# Side-chain changes in a minibinder against a Paracoccaceae MarR-type protein

Target, an HTH marR-type domain-containing protein from Paracoccaceae: MSMTHDNRAARHALIWTAACELGEFTYADLAARAEVSLSTVQNVVKAWLRQERAVELDKGPKRALRFRVVADGQVPAELRADGRKRRAETAQGNCWTAMRRLRSFTPTDIAAHASTDTCEVRRDFAQSYCQMLSRAGYLHVLKKALPGRREATYRLARNSGPLAPVERRVRAVYDPNESQITHVAGGL

Starting binder, 63 residues: DFNELKQYDVTIILRDKDGKEYTVPGIADVRGNEAELRFLLSPKMLKKGPFTVTEVKDMKLIN

In silico complex, binder last:
Amino acid sequence: MSMTHDNRAARHALIWTAACELGEFTYADLAARAEVSLSTVQNVVKAWLRQERAVELDKGPKRALRFRVVADGQVPAELRADGRKRRAETAQGNCWTAMRRLRSFTPTDIAAHASTDTCEVRRDFAQSYCQMLSRAGYLHVLKKALPGRREATYRLARNSGPLAPVERRVRAVYDPNESQITHVAGGL
Amino acid sequence: DFNELKQYDVTIILRDKDGKEYTVPGIADVRGNEAELRFLLSPKMLKKGPFTVTEVKDMKLIN
């Protein structure tokens, strides 16, 4: 059980919510409201300032730094120690990372290597992603699947970098009279 | 079978905010008159978004 990963993201969101509820706050105000340490708040607010998701207000007579958040309904990204944004763990990202490390793999291999305590990757998800990547030219099929007998075996053919290609899903309308997609939702 | 889920290989044409077009492979999952298009965007393409789907063509039943 990786308590630090889940607890960190949930705690960050609670701190953000507390900051939005306060409106204007000092480090002490936010630490008290969110029930976290002063050093945690200082680090979190510094990250918000760097991302322009908070602003520093003029000091009052007490010399305490005061802040307001730029609320837009989204929780800002956390920052890593090196200042980079902490990416949310995703099933596709985990699959892609595993594919970049393995010499060859089946969907079962990917599901096993990509799964973590906080992000389960099922075999059918890995299989679907392998098929999409193969159609897009990122994977070579080393052995074809034989339904009921074996899964396909793949190798990464195009290692474009550490970021995973992302599947988009868009609703559409199929007209069986014309055998065509006649509308695609969402402005595309 | 009627209302059975059918899958098609498709060719999808995307247009970015600058009007440039891209051709990507995709899958259409079709049941009756409802469909869901699925396709990949590379990290490079994600930076060029948002995209409009301007055409879906070359539908070929997979099964």

The site combines a target strand, running from Val166 to Tyr174, with a helix bearing Met132, Leu133 and Arg135. The binder's third strand pairs with the target strand through backbone hydrogen bonds, and its fourth strand lies against target Ile181 and Val184.

All structures and binding changes described here are computational predictions, not measurements. Each candidate is made from, and compared with, the best design so far, called the incumbent.

## The C-terminus and the third strand with its adjoining loop

Mutating binder Asn63 to Gln leaves predicted binding essentially unchanged. Neither amide makes a lasting contact with the target from this terminal position, so the extra methylene has little to act on. Asn63 stays.

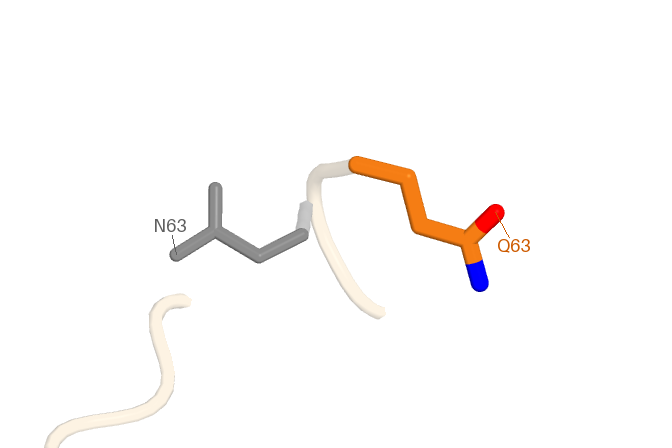
Binder Asn63 to Gln, with the old side chain in gray and the new one in orange; target residues, blue in the close-ups, are too distant to appear here. These views use one predicted model apiece and draw its polar contacts as dashes; some don't hold up in repeat predictions, and the text doesn't count them.

With binder Arg38 changed to Ser, the candidate is predicted to bind more weakly. From the third strand, the arginine forms a salt bridge with target Glu167, hydrogen bonds to Ser128 and packs against Glu167 and Arg169. Serine rests only on target Met132. The lost polar interactions probably outweigh any relief from removing a positive charge near target Arg169, and Arg38 is retained.

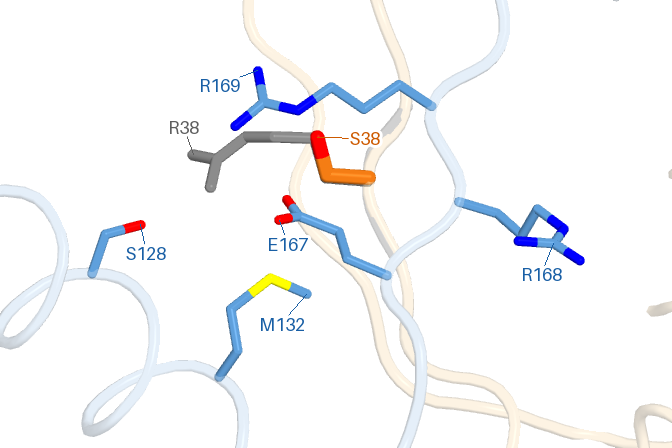
Binder Arg38 to Ser, shown with target Ser128, Met132, Glu167, Arg168 and Arg169.

The calculation is indifferent to binder Ser42 to Ala. This loop serine only grazes target Tyr138 and Pro165, and alanine still brushes Tyr138. Nearby, binder Pro43 gains packing on target Pro165, while binder Lys44 comes near the like-charged target Arg158. The hydroxyl appears dispensable, but the mutation is not adopted.

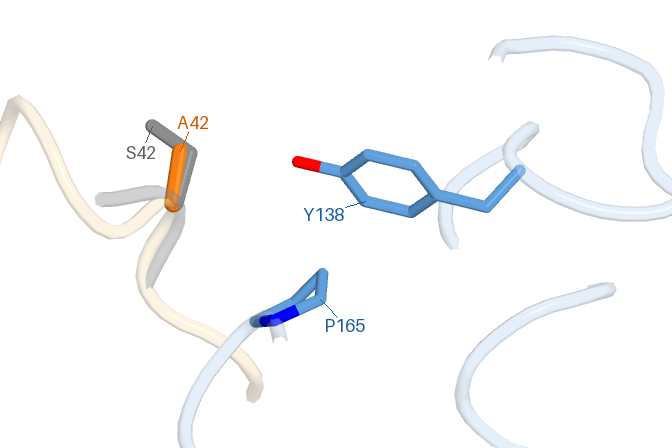
Binder Ser42 to Ala, beside target Tyr138 and Pro165.

Binder Glu36 to Gln is predicted to bind about as well as the incumbent. Glutamine preserves the third strand's packing against target Arg169 but cannot keep the salt bridge. That charge pair seems to add little, perhaps because water competes for both partners. Glu36 remains.

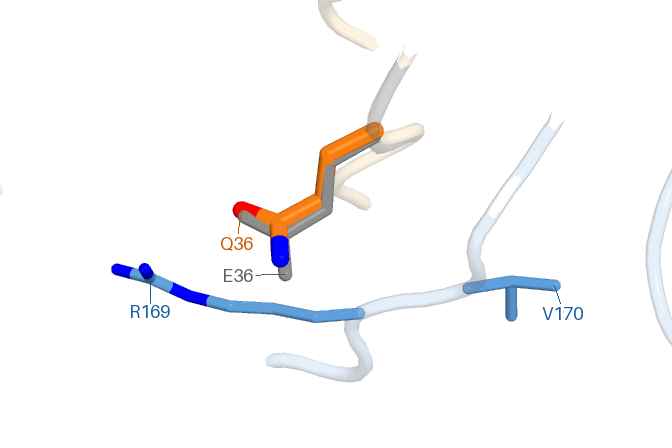
Binder Glu36 to Gln, with target Arg169 and Val170.

## The fourth strand and surrounding loops

Replacing binder Val53 with Tyr makes no appreciable difference to predicted binding. Valine, on the fourth strand, sits against target Val184, and the aromatic ring extends that contact to Val170. There is apparently room for a larger residue but no reward for it, so valine stays.

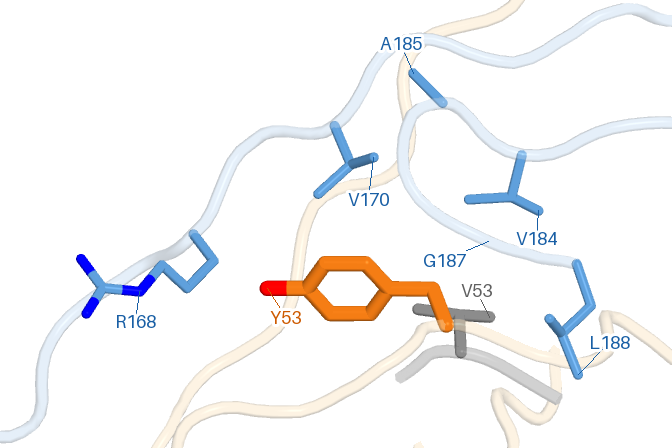
Binder Val53 to Tyr, among target Arg168, Val170, Val184, Ala185, Gly187 and Leu188.

Binder Asn33 to Trp is neither favored nor disfavored by the calculation. This loop residue hydrogen bonds to target Tyr174 backbone to backbone, an interaction that survives the change of side chain. The indole finds no steady packing partner on the target and is not carried forward.

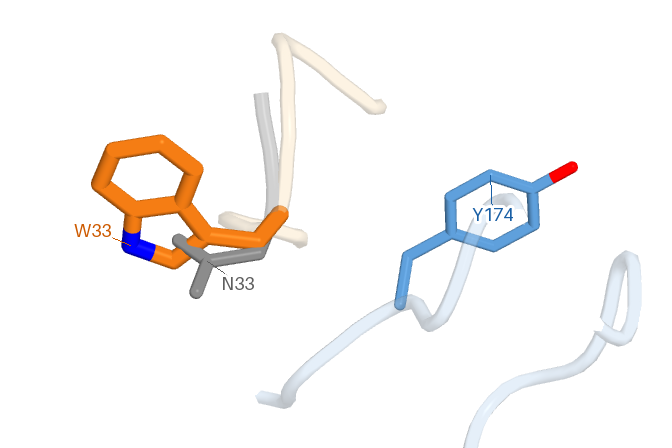
Binder Asn33 to Trp, next to target Tyr174.

The candidate carrying binder Gly49 to Glu is predicted to bind more tightly. Glycine makes no persistent target contact from this loop, whereas glutamate forms a salt bridge with target Arg168. Binder Phe39 and Leu41 already pack against that arginine and may hold it in place for an acidic partner. Binder Pro25 also gains contact with target Arg135, though the new charge pair is the more direct explanation. This candidate becomes the incumbent.

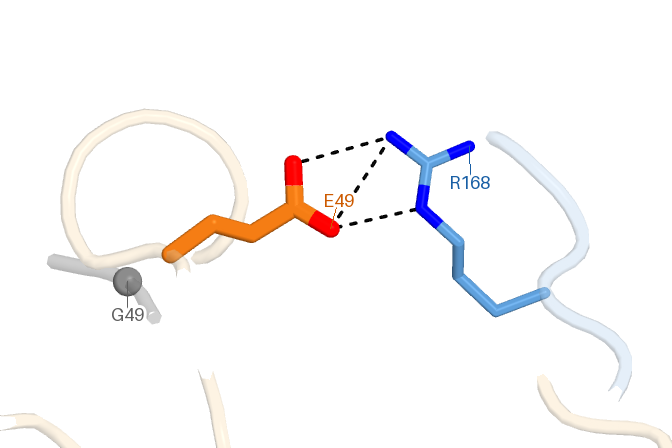
Binder Gly49 to Glu, with target Arg168.

## The second strand and the contacts around target Pro165

On the Glu49 background, binder Thr23 to Ile has no clear effect on predicted binding. Neither residue engages the target from this part of the second strand, so the added hydrophobic surface goes unused. Binder Pro25 loses its contact with target Arg135 at no evident cost. Thr23 is kept.

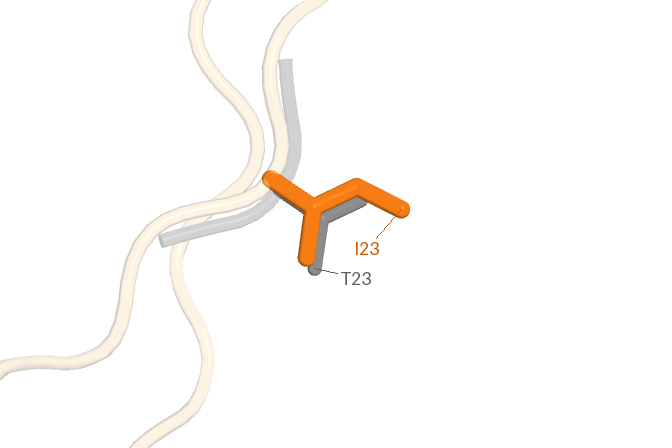
Binder Thr23 to Ile, with no target residue near enough to be drawn.

Binder Pro43 to Leu is strongly disfavored by the calculation. The proline, in the binder's helix, packs against target Leu163 and Ala164. With leucine the complex cannot be modelled reliably, so its contacts are unknown. Proline's compact ring and restricted backbone may both help seat the helix, and leucine supplies neither. The incumbent stands.

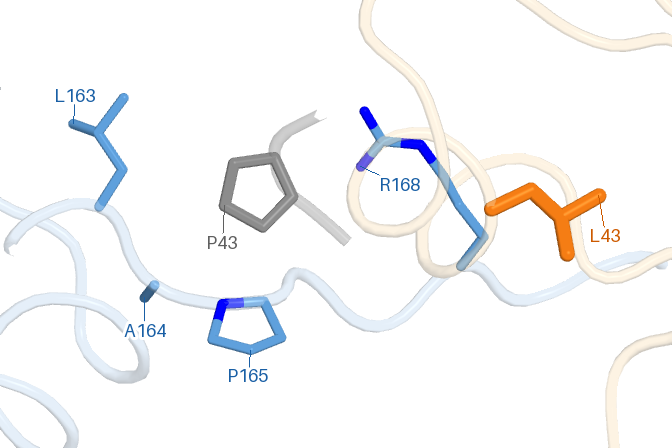
Binder Pro43 to Leu, laid onto the incumbent's pose beside target Leu163, Ala164, Pro165 and Arg168.

Changing binder Leu40 to Phe gives a candidate predicted to bind much worse. Leucine reaches from the third strand to target Tyr129, Met132, Leu133 and Glu167, between the helix and the paired strand. Phenylalanine loses Tyr129 and adds Ala136, Pro165 and Val166. At target Arg135, binder Ile62 gains a contact and binder Pro25 loses one. The wider set of neighbors may reflect crowding, with a rigid ring forced into a pocket better suited to leucine. Leu40 is retained.

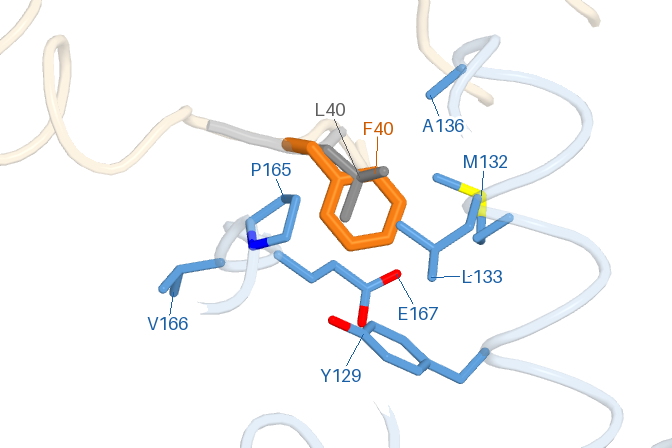
Binder Leu40 to Phe, surrounded by target Tyr129, Met132, Leu133, Ala136, Pro165, Val166 and Glu167.

## The surface around target Tyr174

Predicted binding holds level when binder Val30 is mutated to Ala. Both side chains touch target Tyr174 from the second strand, but the neighboring contacts shift. Binder Phe2 and Tyr8 gain packing on target Pro176 and Tyr174, respectively. Binder Asn33 loses a hydrogen bond to the Tyr174 backbone, and binder Ala35 and Met59 lose their packing on target Ala172 and Tyr174. These changes may offset one another, and Val30 stays.

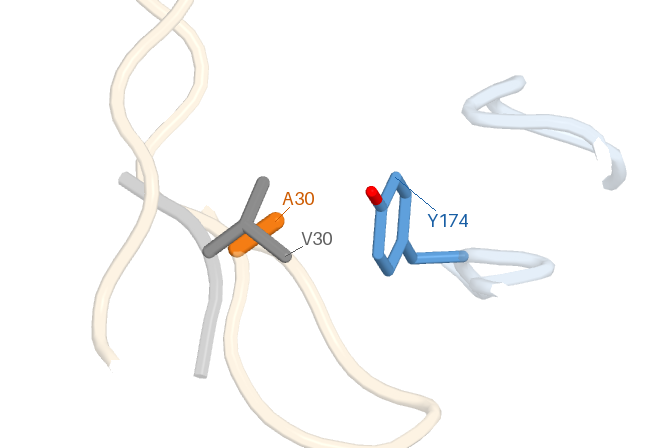
Binder Val30 to Ala, against target Tyr174.

Binder Met59 to Leu is likewise predicted to bind no better and no worse. The flexible methionine extends from a loop to target Tyr174, Gln180 and Ile181, whereas the shorter, branched leucine keeps only Tyr174. The other contacts appear to contribute little. The incumbent is unchanged.

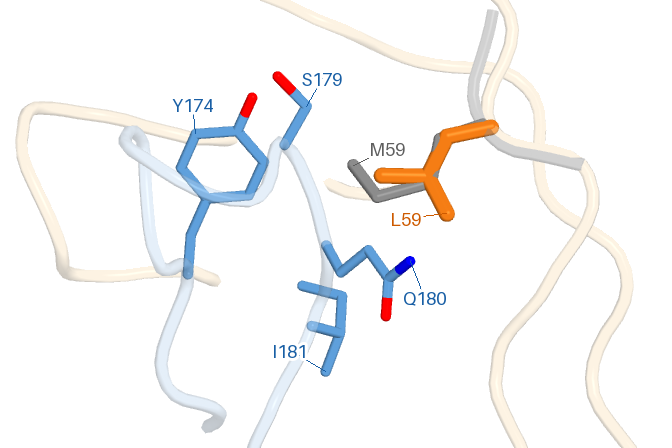
Binder Met59 to Leu, with target Tyr174, Ser179, Gln180 and Ile181.

## The helix face and the paired strands

The calculation favors binder Ile27 to Val. In the incumbent, this second-strand isoleucine packs on target Met132, while valine packs on Arg135 of the same helix. Valine keeps the beta branching that suits a strand, and its smaller size may let the sheet settle more comfortably, although the contacts alone do not explain the gain. Val27 joins Glu49 in the new incumbent.

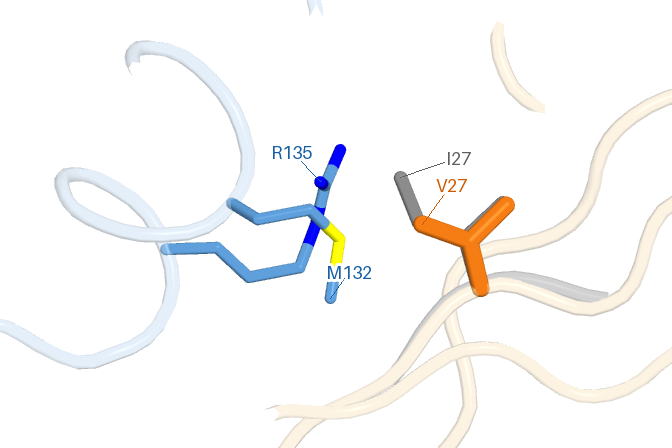
Binder Ile27 to Val, facing target Met132 and Arg135.

Binder Ala35 to Ile is predicted to bind worse. Both residues pack on target Ala172 and hydrogen bond to its backbone, and isoleucine also reaches Tyr174 and Ile181. Elsewhere, binder Leu40 gains target Tyr138, but binder Val30, Leu37 and Pro43 lose their respective contacts with target Tyr174, Val184 and Ala164. This pattern suggests that extra bulk on the third strand nudges the binder out of its preferred fit. Ala35 is kept.

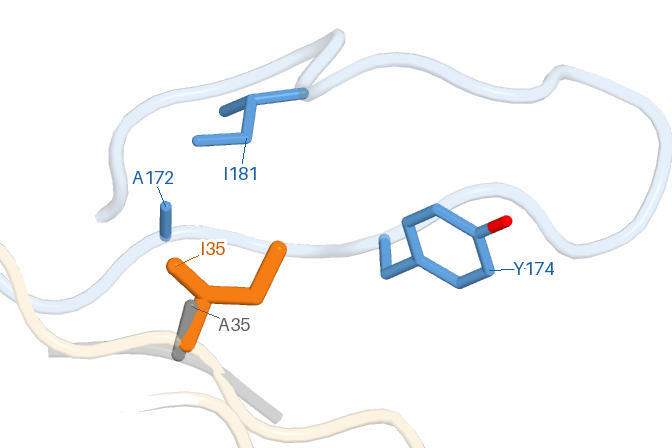
Binder Ala35 to Ile, with target Ala172, Tyr174 and Ile181.

Substituting binder Phe39 with Arg yields a candidate predicted to bind more weakly. The third-strand phenylalanine covers target Arg168, Val170 and Leu188. Arginine keeps the backbone hydrogen bond and packing with Arg168 but gives up both hydrophobic partners. Binder Phe51 also loses its backbone bond to target Leu188, and binder Pro25 its contact with target Arg135. New packing of binder Leu37 on target Val170 and binder Leu40 on target Tyr138 does not compensate. A charged side chain probably suits this largely nonpolar patch poorly, and Phe39 remains.

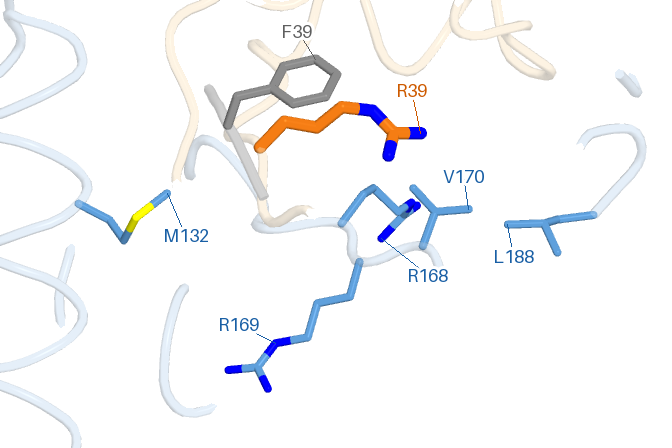
Binder Phe39 to Arg, with target Met132, Arg168, Arg169, Val170 and Leu188.

## The resulting interface

The best design overall combines Gly49 to Glu with Ile27 to Val. It is predicted to bind much more tightly than the starting binder, and its interface is modelled with confidence.

Final binder: DFNELKQYDVTIILRDKDGKEYTVPGVADVRGNEAELRFLLSPKMLKKEPFTVTEVKDMKLIN

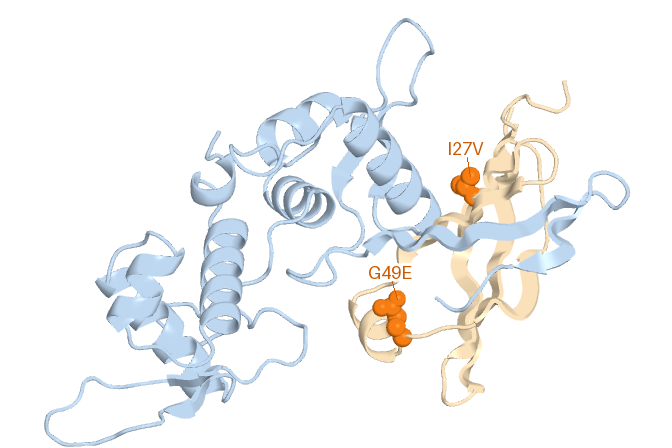
The final complex, with the target in pale blue, the binder in pale orange and the side chains that differ from the start as orange spheres.

The predictions favor a binder that pairs its backbone with the target strand, using binder residues 33, 35, 37, 39 and 41 against target Tyr174, Ala172, Val170, Arg168 and Val166. The preferred nonpolar side chains are closely fitted: a small alanine at binder position 35, an aromatic ring at 39, leucine at 40, proline at 43 and valine at 27 against the target helix. The favored charges are binder Arg38 opposite target Glu167 and binder Glu49 opposite target Arg168, while the charge at position 36 appears optional.

Binder positions 23, 30, 33, 42, 53, 59 and 63 tolerate the substitutions tried, without predicted benefit. The calculation argues against adding bulk at 35 or 40, exchanging Pro43 for leucine, placing a positive charge at 39, or cutting Arg38 back to a short polar residue.